# Designing a minibinder against a DUF1330 domain-containing protein

The target is a DUF1330 domain-containing protein from Gammaproteobacteria.

Target sequence: MKAYLVLDFEITNLPAFMEYVEKIPEYLRKHAGRYLVEGVTPEILEGDWEPKTIVILEFETQDNSNNFLSDPEVKQLFSIRHKNTNSNLIKVSGGSWRDELSSN

Starting binder: SNLAARRAARMSPEEKKEAVRKVEKQLDDTVEYVKRKAKEPDWRLTPKKIRTLATLFRNFAEHQGVLEEKTDKLQSELIEKMLAELAKQ

The predicted pose of the binder on its target:
């Protein structure tokens, strides 16, 4: 089951944020992740939610995403992001609520 | 993107002026960052880094509610300054 990280962020200090931007991709690759979206500002089509910059990461497995998030080097880079952005991060699993969840 | 227009619509004239000043300061800070990093032996400015900086700078300006015409002008100014720094390498 693939895993997805969805990041919404607003930069508060661009130059300080650059260390995260330059270094994080190698750790994404290390843990079998990839950018699906490394976008600019989203187009807001409906509702009151105003996301700023959206990033969507795809990991091949749940374990891959868990290992990425637990990596001490990734945690250090996340600290840089936390200091230099206002950001929200969530994880969701692939699939559909229409799928049969299990059968024994 | 419509985020800058949505933010600007909720801003007073004075808030709009302050947003532009913040973006102008961020431009200057980014140029100073590149000048400092260029003194480090393991860091090089590249065209790819310039594109990344320009994109993130545009995001910053849009998040402040600075509208497209002004954002384009400031982003072009940043790119010109980054190209000048690249030429010094």
């Amino acid at each position: 089951m693939k895993a997805y990280l969805v990041l919404d962020f607003e930069i508060t200090n661009l130059p300080a944020f650059m260390e995260y931007v330059e270094k994080i991709p190698e750790y994404l690759r290390k843990h079998a992740g990839r950018y699906l979206v490394e976008g600019v500002t989203p187009e807001i089509l409906e509702g009151d939610w105003e996301p700023k910059t959206i990033v969507i990461l795809e990991f091949e497995t749940q374990d891959n995403s868990n290992n990425f998030l637990s990596d001490p080097e990734v945690k250090q880079l996340f600290s840089i992001r936390h200091k230099n952005t206002n950001s929200n991060l969530i994880k969701v699993s692939g699939g559909s609520w229409r799928d049969e969840l299990s059968s024994n | 993107s419509n985020l800058a227009a949505r933010r600007a619509a909720r801003m007073s004239p004075e808030e709009k002026k302050e947003a532009v000043r913040k973006v102008e300061k961020q431009l200057d800070d980014t140029v100073e960052y590149v000048k400092r990093k260029a003194k480090e032996p393991d860091w090089r400015l590249t065209p790819k880094k310039i594109r990344t900086l320009a994109t993130l700078f545009r995001n910053f300006a849009e998040h402040q509610g600075v509208l497209e015409e002004k954002t384009d002008k400031l982003q072009s100014e940043l790119i010109e300054k980054m190209l000048a720094e690249l030429a010094k390498q």

All structures and binding effects described here are computed, and none has been measured.

## Trial 1: R10M/Q26R

Introducing R10M/Q26R into the starting binder is predicted to diminish binding greatly. In the starting design, binder Arg10 on helix 1 forms a salt bridge with target Glu50, and binder Gln26 on helix 2 rests against target Leu14. Methionine cannot keep that charge pairing, but the variant's placement is too uncertain to read its contacts.

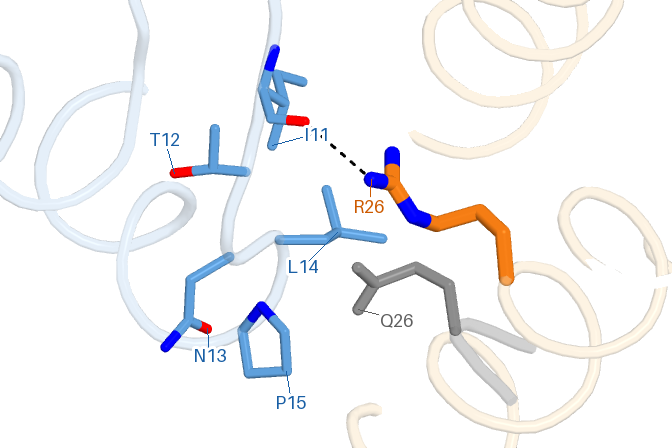
Q26R near target Asn13, Leu14 and Pro15, with the old side chain gray, the new one orange and target residues blue. Dashes in these pictures mark polar contacts in a single prediction; some don't hold up in repeat predictions, and the text doesn't count them.

## Trial 2: Y33H/E62K

With Y33H/E62K, predicted binding is reduced. Binder Tyr33 on helix 2 covers target Pro15 and Met18, whereas the smaller histidine reaches only Pro15, probably exposing nonpolar surface. Binder Lys62 also gives up the glutamate's faint contact with target Thr41.

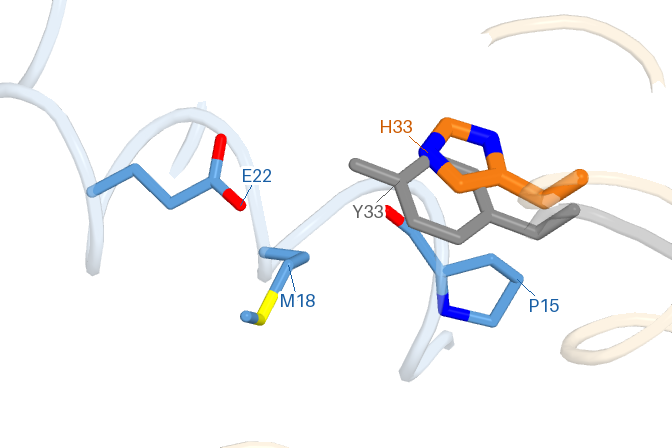
Y33H beside target Pro15, Met18 and Glu22.

## Trial 3: Y33L/K49P

Y33L/K49P sharply reduces predicted binding. Binder Leu33 also falls short of target Met18. On binder helix 3, proline removes the salt bridge from Lys49 to target Glu22 and may disturb the backbone. The starting binder remains the working design.

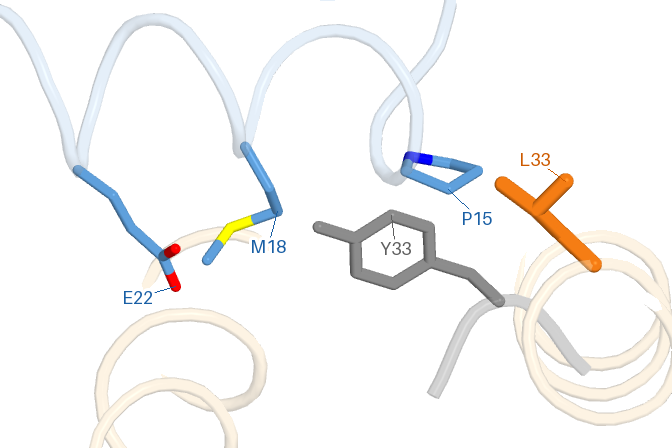
Y33L beside target Pro15, Met18 and Glu22.

## Trial 4: Y33W/H63N/T71A

Predicted binding is improved by Y33W/H63N/T71A, which becomes the working design. Binder Trp33 covers target Pro15 and Met18 and adds a hydrogen bond to the Pro15 backbone, plausibly through its ring NH. Binder Asn63 stays against target Glu10 and Lys52, though without the histidine's hydrogen bonds to the Lys52 backbone and Thr53. Binder position 71 lies off the interface. No single substitution can take the credit.

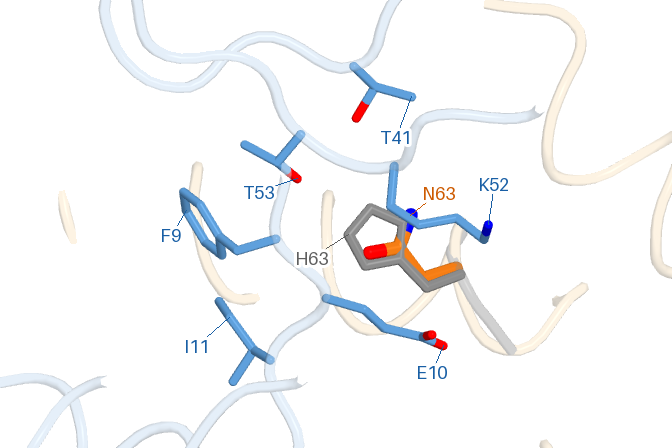
H63N among target Glu10, Lys52 and Thr53.

## Trial 5: N2L/L53K/Q64E

For N2L/L53K/Q64E, predicted binding is greatly reduced. Leucine loses binder Asn2's hydrogen bond to the backbone of target Ile44, and binder Glu64 brings negative charge near target Glu10. Binder Lys53 gains a salt bridge to target Glu22, but it also puts a charged residue against nonpolar Met18, which may offset that gain.

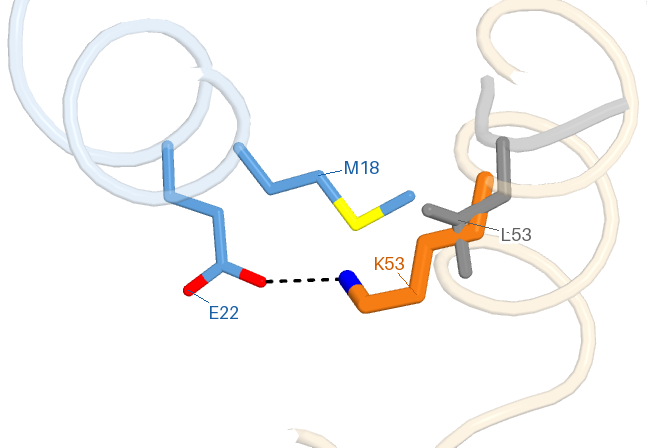
L53K next to target Met18 and Glu22.

## Trial 6: S1T/R7V/Q26W

S1T/R7V/Q26W is predicted to diminish binding strongly. Binder Thr1 lacks the serine's hydrogen bond to the backbone of target Pro42, and binder Val7 drops the arginine's salt bridge to target Glu10. Binder Trp26 spreads across target Ile11 to Leu14 but loses the glutamine's hydrogen bond to the Leu14 backbone. Its ring may be too bulky here.

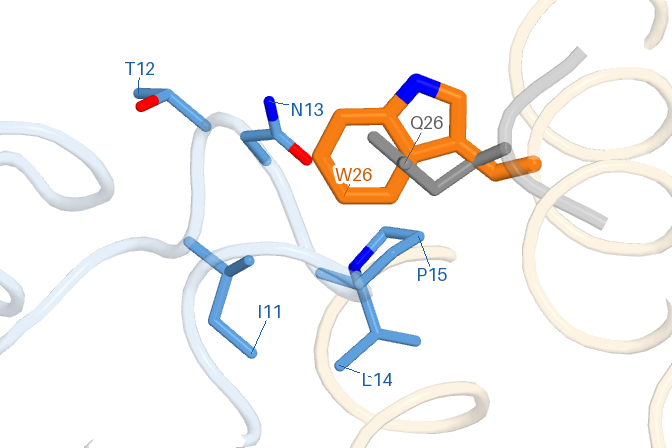
Q26W along target Ile11, Thr12, Asn13 and Leu14.

## Trial 7: L53Y/L56M/F57Y

L53Y/L56M/F57Y lowers predicted binding. On helix 3, binder Tyr53 adds a hydrogen bond to target Glu22, binder Met56 trades target Ile11 for Phe17 and Met18, and binder Tyr57 stays on target Leu14. Binder Gln26 and Trp43 lose packing against target Leu14 and Glu22, respectively, suggesting that the longer side chains upset a close fit.

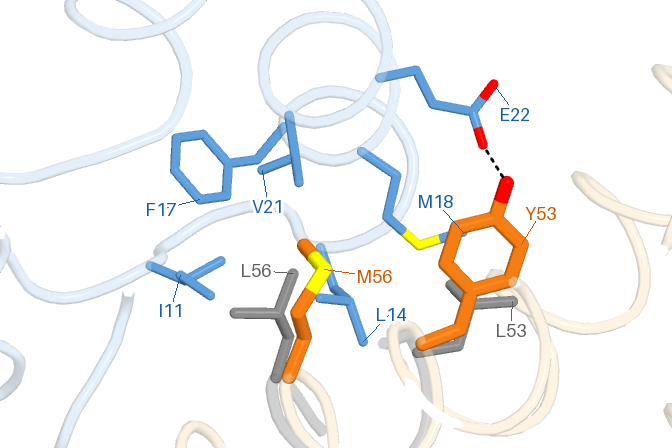
L56M and L53Y facing target Ile11, Leu14, Phe17, Met18, Val21 and Glu22.

## Trial 8: R7A/Q26R/T55V

Predicted binding falls steeply with R7A/Q26R/T55V. Binder Ala7 and Val55 make no lasting contact, and binder Arg26 shifts its hydrogen bond from the backbone of target Leu14 to that of Thr12. Binder Arg6 also loses its salt bridge to target Glu50. Both variants carrying Arg26 fare badly, hinting that charge beside target Leu14 is unwelcome.

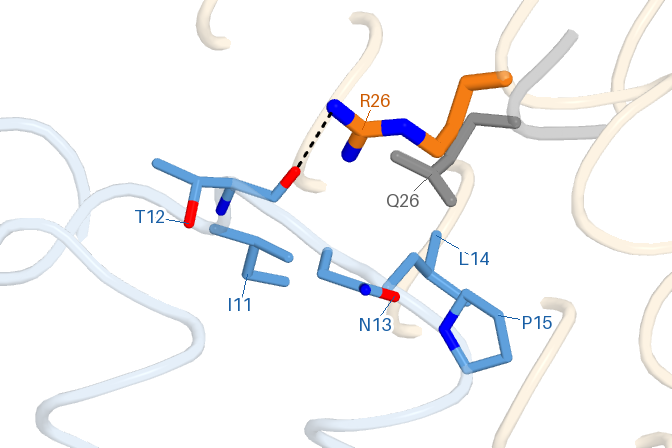
Q26R near target Thr12, Asn13 and Leu14.

## Trial 9: N2W/E62N/N63V

With N2W/E62N/N63V, predicted binding is reduced. Binder Trp2 lies against target Ile44 without the asparagine's backbone hydrogen bond, and binder Asn62 loses a slight contact with target Thr41. Binder Val63 keeps target Glu10 but loses Lys52. A nonpolar side chain probably suits these charged neighbors poorly.

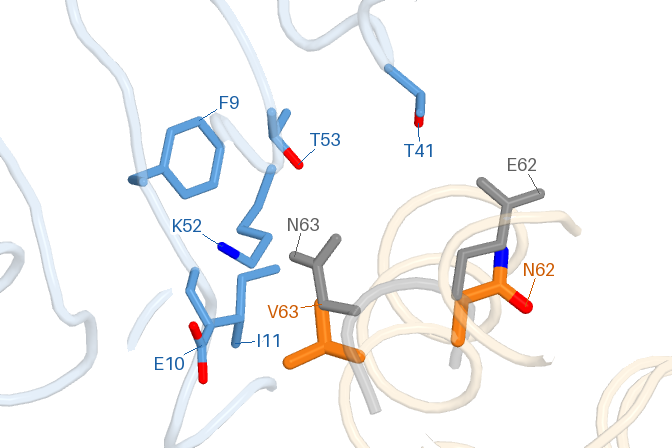
N63V and E62N near target Glu10, Thr41, Lys52 and Thr53.

## Trial 10: R10K/W33Y/N59H

R10K/W33Y/N59H leaves predicted binding essentially unchanged and is not carried forward. Binder Lys10 preserves the salt bridge to target Glu50, and binder Tyr33 still covers target Pro15 and Met18. Binder His59 keeps the asparagine's hydrogen bond to target Thr41 but not the one to the Gly39 backbone. Each replacement retains the main chemistry, which may explain the tolerance.

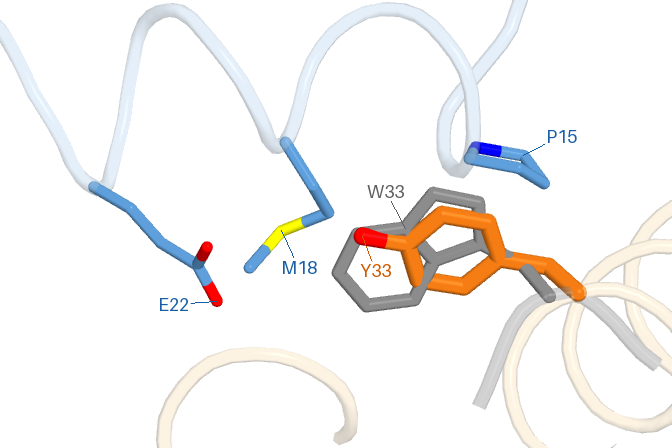
W33Y beside target Pro15, Met18 and Glu22.

## Trial 11: R7L/L53I

R7L/L53I is predicted to boost binding and becomes the working design. Binder Arg7 pairs with target Glu10 but also sits near positively charged Lys52, and leucine removes both the attraction and the repulsion. Valine and alanine do so too in trials 6 and 8, so charge removal does not guarantee a gain. Binder Ile53 keeps the nonpolar contact with target Met18, and binder Asn63 gains a hydrogen bond to the backbone of target Lys52.

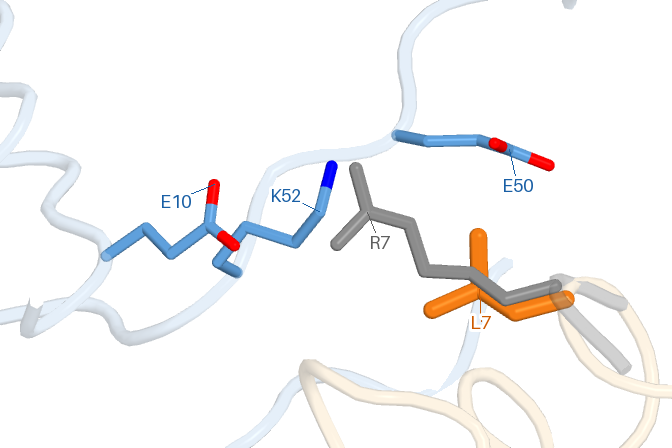
R7L near target Glu10, Glu50 and Lys52.

## Trial 12: R6K/R10Y

Predicted binding is reduced by R6K/R10Y. Both binder arginines form salt bridges with target Glu50, and Arg6 also leans on target Ile44. Neither replacement holds a contact, even though lysine keeps the charge. Binder Ser1 and Asn2 lose their hydrogen bonds to the target backbone too, suggesting that this end of helix 1 loosens.

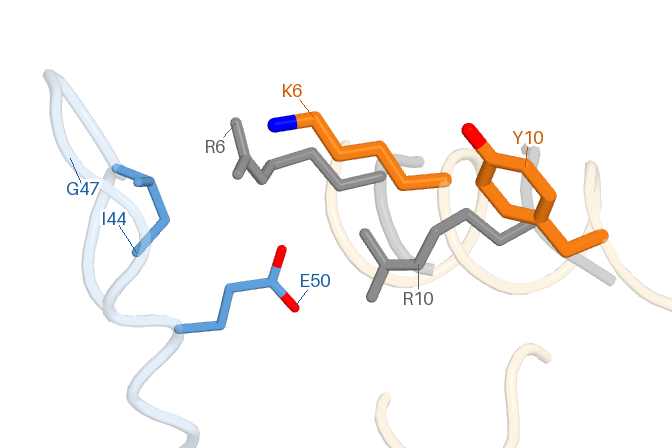
R6K and R10Y near target Ile44, Gly47 and Glu50.

## Trial 13: Q26M/K49R

With Q26M/K49R, predicted binding is improved, and both substitutions enter the working design. Binder Met26 gives up the hydrogen bond to the backbone of target Leu14 and lies along Asn13 and Leu14, where a flexible nonpolar chain plausibly fits well. Binder Arg49 keeps the salt bridge to target Glu22 and adds packing against it. Farther along helix 3, Asn63 and Gln64 gain hydrogen bonds to target Thr53 and Glu10, respectively.

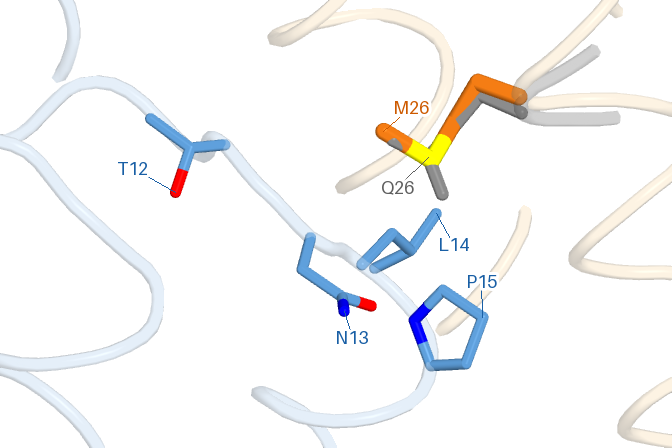
Q26M beside target Thr12, Asn13, Leu14 and Pro15.

## Trial 14: N2L/R49H/L56V

N2L/R49H/L56V is predicted to diminish binding. Binder Leu2 loses the hydrogen bond to the backbone of target Ile44, and binder His49, shorter and largely neutral, only grazes target Glu22. Binder Val56 touches target Leu14, Met18 and Val21 but, like methionine earlier, misses Ile11. Leucine's shape may fit this patch better.

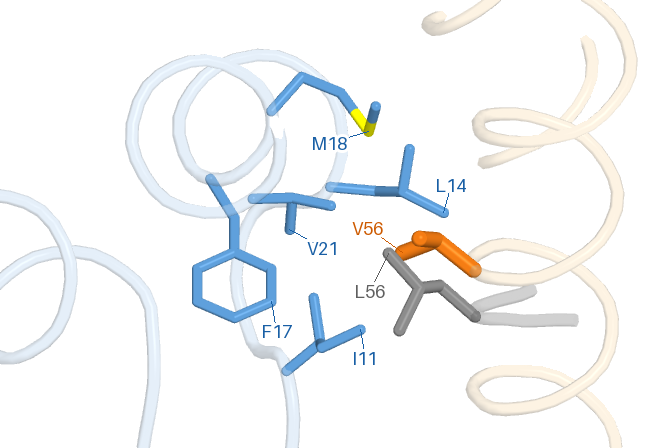
L56V facing target Ile11, Leu14, Phe17, Met18 and Val21.

## Trial 15: R10I/N63Q

For R10I/N63Q, predicted binding is greatly reduced. Binder Ile10 cannot form the salt bridge to target Glu50. Binder Gln63 keeps the hydrogen bond to target Thr53 but loses the one to the Lys52 backbone, perhaps because it is too long. Every variant with an uncharged residue at binder position 10 fares worse, suggesting that this charge matters.

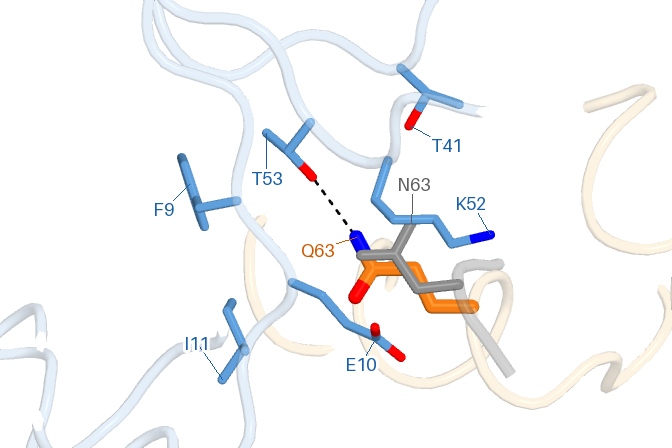
N63Q among target Glu10, Lys52 and Thr53.

## Trial 16: D29Y/F57M/N59S

D29Y/F57M/N59S reduces predicted binding. Binder Tyr29 settles against target Pro15, but nearby Trp33 loses target Met18. Binder Met57 touches target Leu14 as the phenylalanine does. Binder Ser59 hydrogen bonds to target Thr53 instead of Gly39 and Thr41, possibly a poorer anchor.

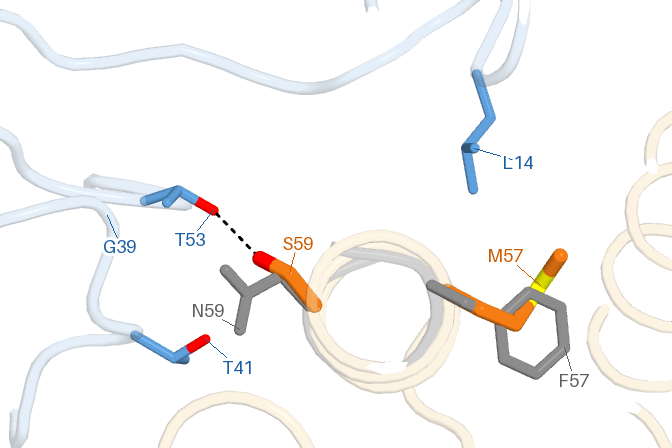
N59S and F57M near target Leu14, Gly39, Thr41 and Thr53.

## Trial 17: R6N/T52S

Predicted binding drops with R6N/T52S. Binder Asn6 is short and neutral, losing the salt bridge to target Glu50 and only brushing Ile44. Binder Ser52 lacks the threonine's methyl group and no longer reaches target Met18. Either loss could account for the result.

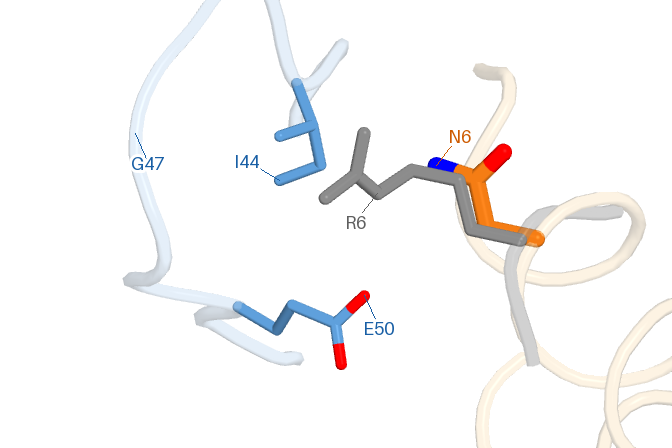
R6N near target Ile44, Gly47 and Glu50.

## Trial 18: L3K/I53E

L3K/I53E is predicted to diminish binding. Binder Leu3 rests against target Thr41 and Lys52. Lysine there gains a hydrogen bond to the backbone of target Pro51 but brings positive charge close to Lys52. Binder Glu53 places an acidic side chain against target Leu14 and Met18, probably a costly setting for a charge.

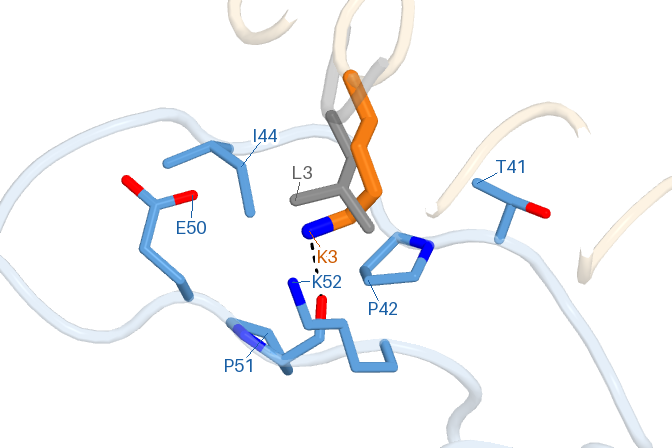
L3K near target Thr41, Pro51 and Lys52.

## Trial 19: S1A/F57L/N59F

With S1A/F57L/N59F, predicted binding is reduced. Binder Ala1 swaps the serine's hydrogen bond to target Pro42 for a main-chain one to Ile44, while binder Asn2 loses its hold on that residue. Binder Leu57 still meets target Leu14. Binder Phe59 lies against target Gly39 and Thr53, but this packing may not repay the asparagine's lost hydrogen bonds.

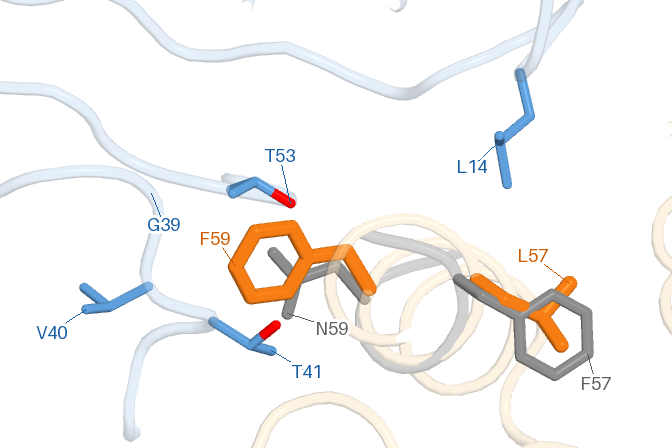
N59F and F57L near target Leu14, Gly39, Thr41 and Thr53.

## The final design

The best design overall is the working design from trial 13, carrying R7L/Q26M/Y33W/K49R/L53I/H63N/T71A. Its predicted binding is greatly improved over the start, and its interface is modelled with confidence.

Final binder: SNLAARLAARMSPEEKKEAVRKVEKMLDDTVEWVKRKAKEPDWRLTPKRIRTIATLFRNFAENQGVLEEKADKLQSELIEKMLAELAKQ

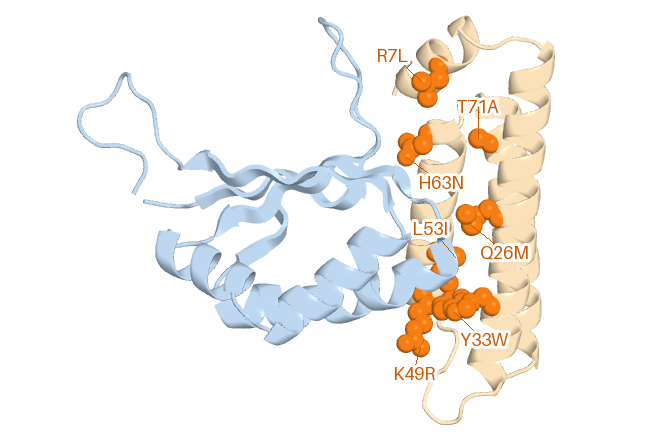
The final complex, with the target pale blue, the binder pale orange and side chains that differ from the start as orange spheres.

## What this target wants from a binder

Every trial changes several residues, so preferences at single positions are inferences.

Over target Ile11, Leu14, Pro15, Met18 and Val21, the predictions favor well-fitted, largely nonpolar side chains. The binder supplies Met26, a large aromatic at 33 (tryptophan or tyrosine), Thr52, isoleucine or leucine at 53, Leu56, Phe57 and Phe60.

For the target's acidic residues, the predictions favor long, positively charged partners: binder Arg6 and arginine or lysine at 10 for Glu50, and arginine or lysine at 49 for Glu22.

They also favor neutral hydrogen-bonding groups. Binder Ser1 and Asn2 meet the backbone of target Pro42 and Ile44, binder Asn59 or His59 reaches target Thr41, and binder Asn63 engages target Lys52 and Thr53. Near target Lys52, the favored design has leucine at binder positions 3 and 7.

The predictions disfavor charge or a large ring at binder positions 26 and 53, smaller residues at 33, and nonpolar replacements at 2, 59 and 63. They also argue against losing the salt bridges to target Glu22 and Glu50, or placing like charges beside target Glu10 and Lys52.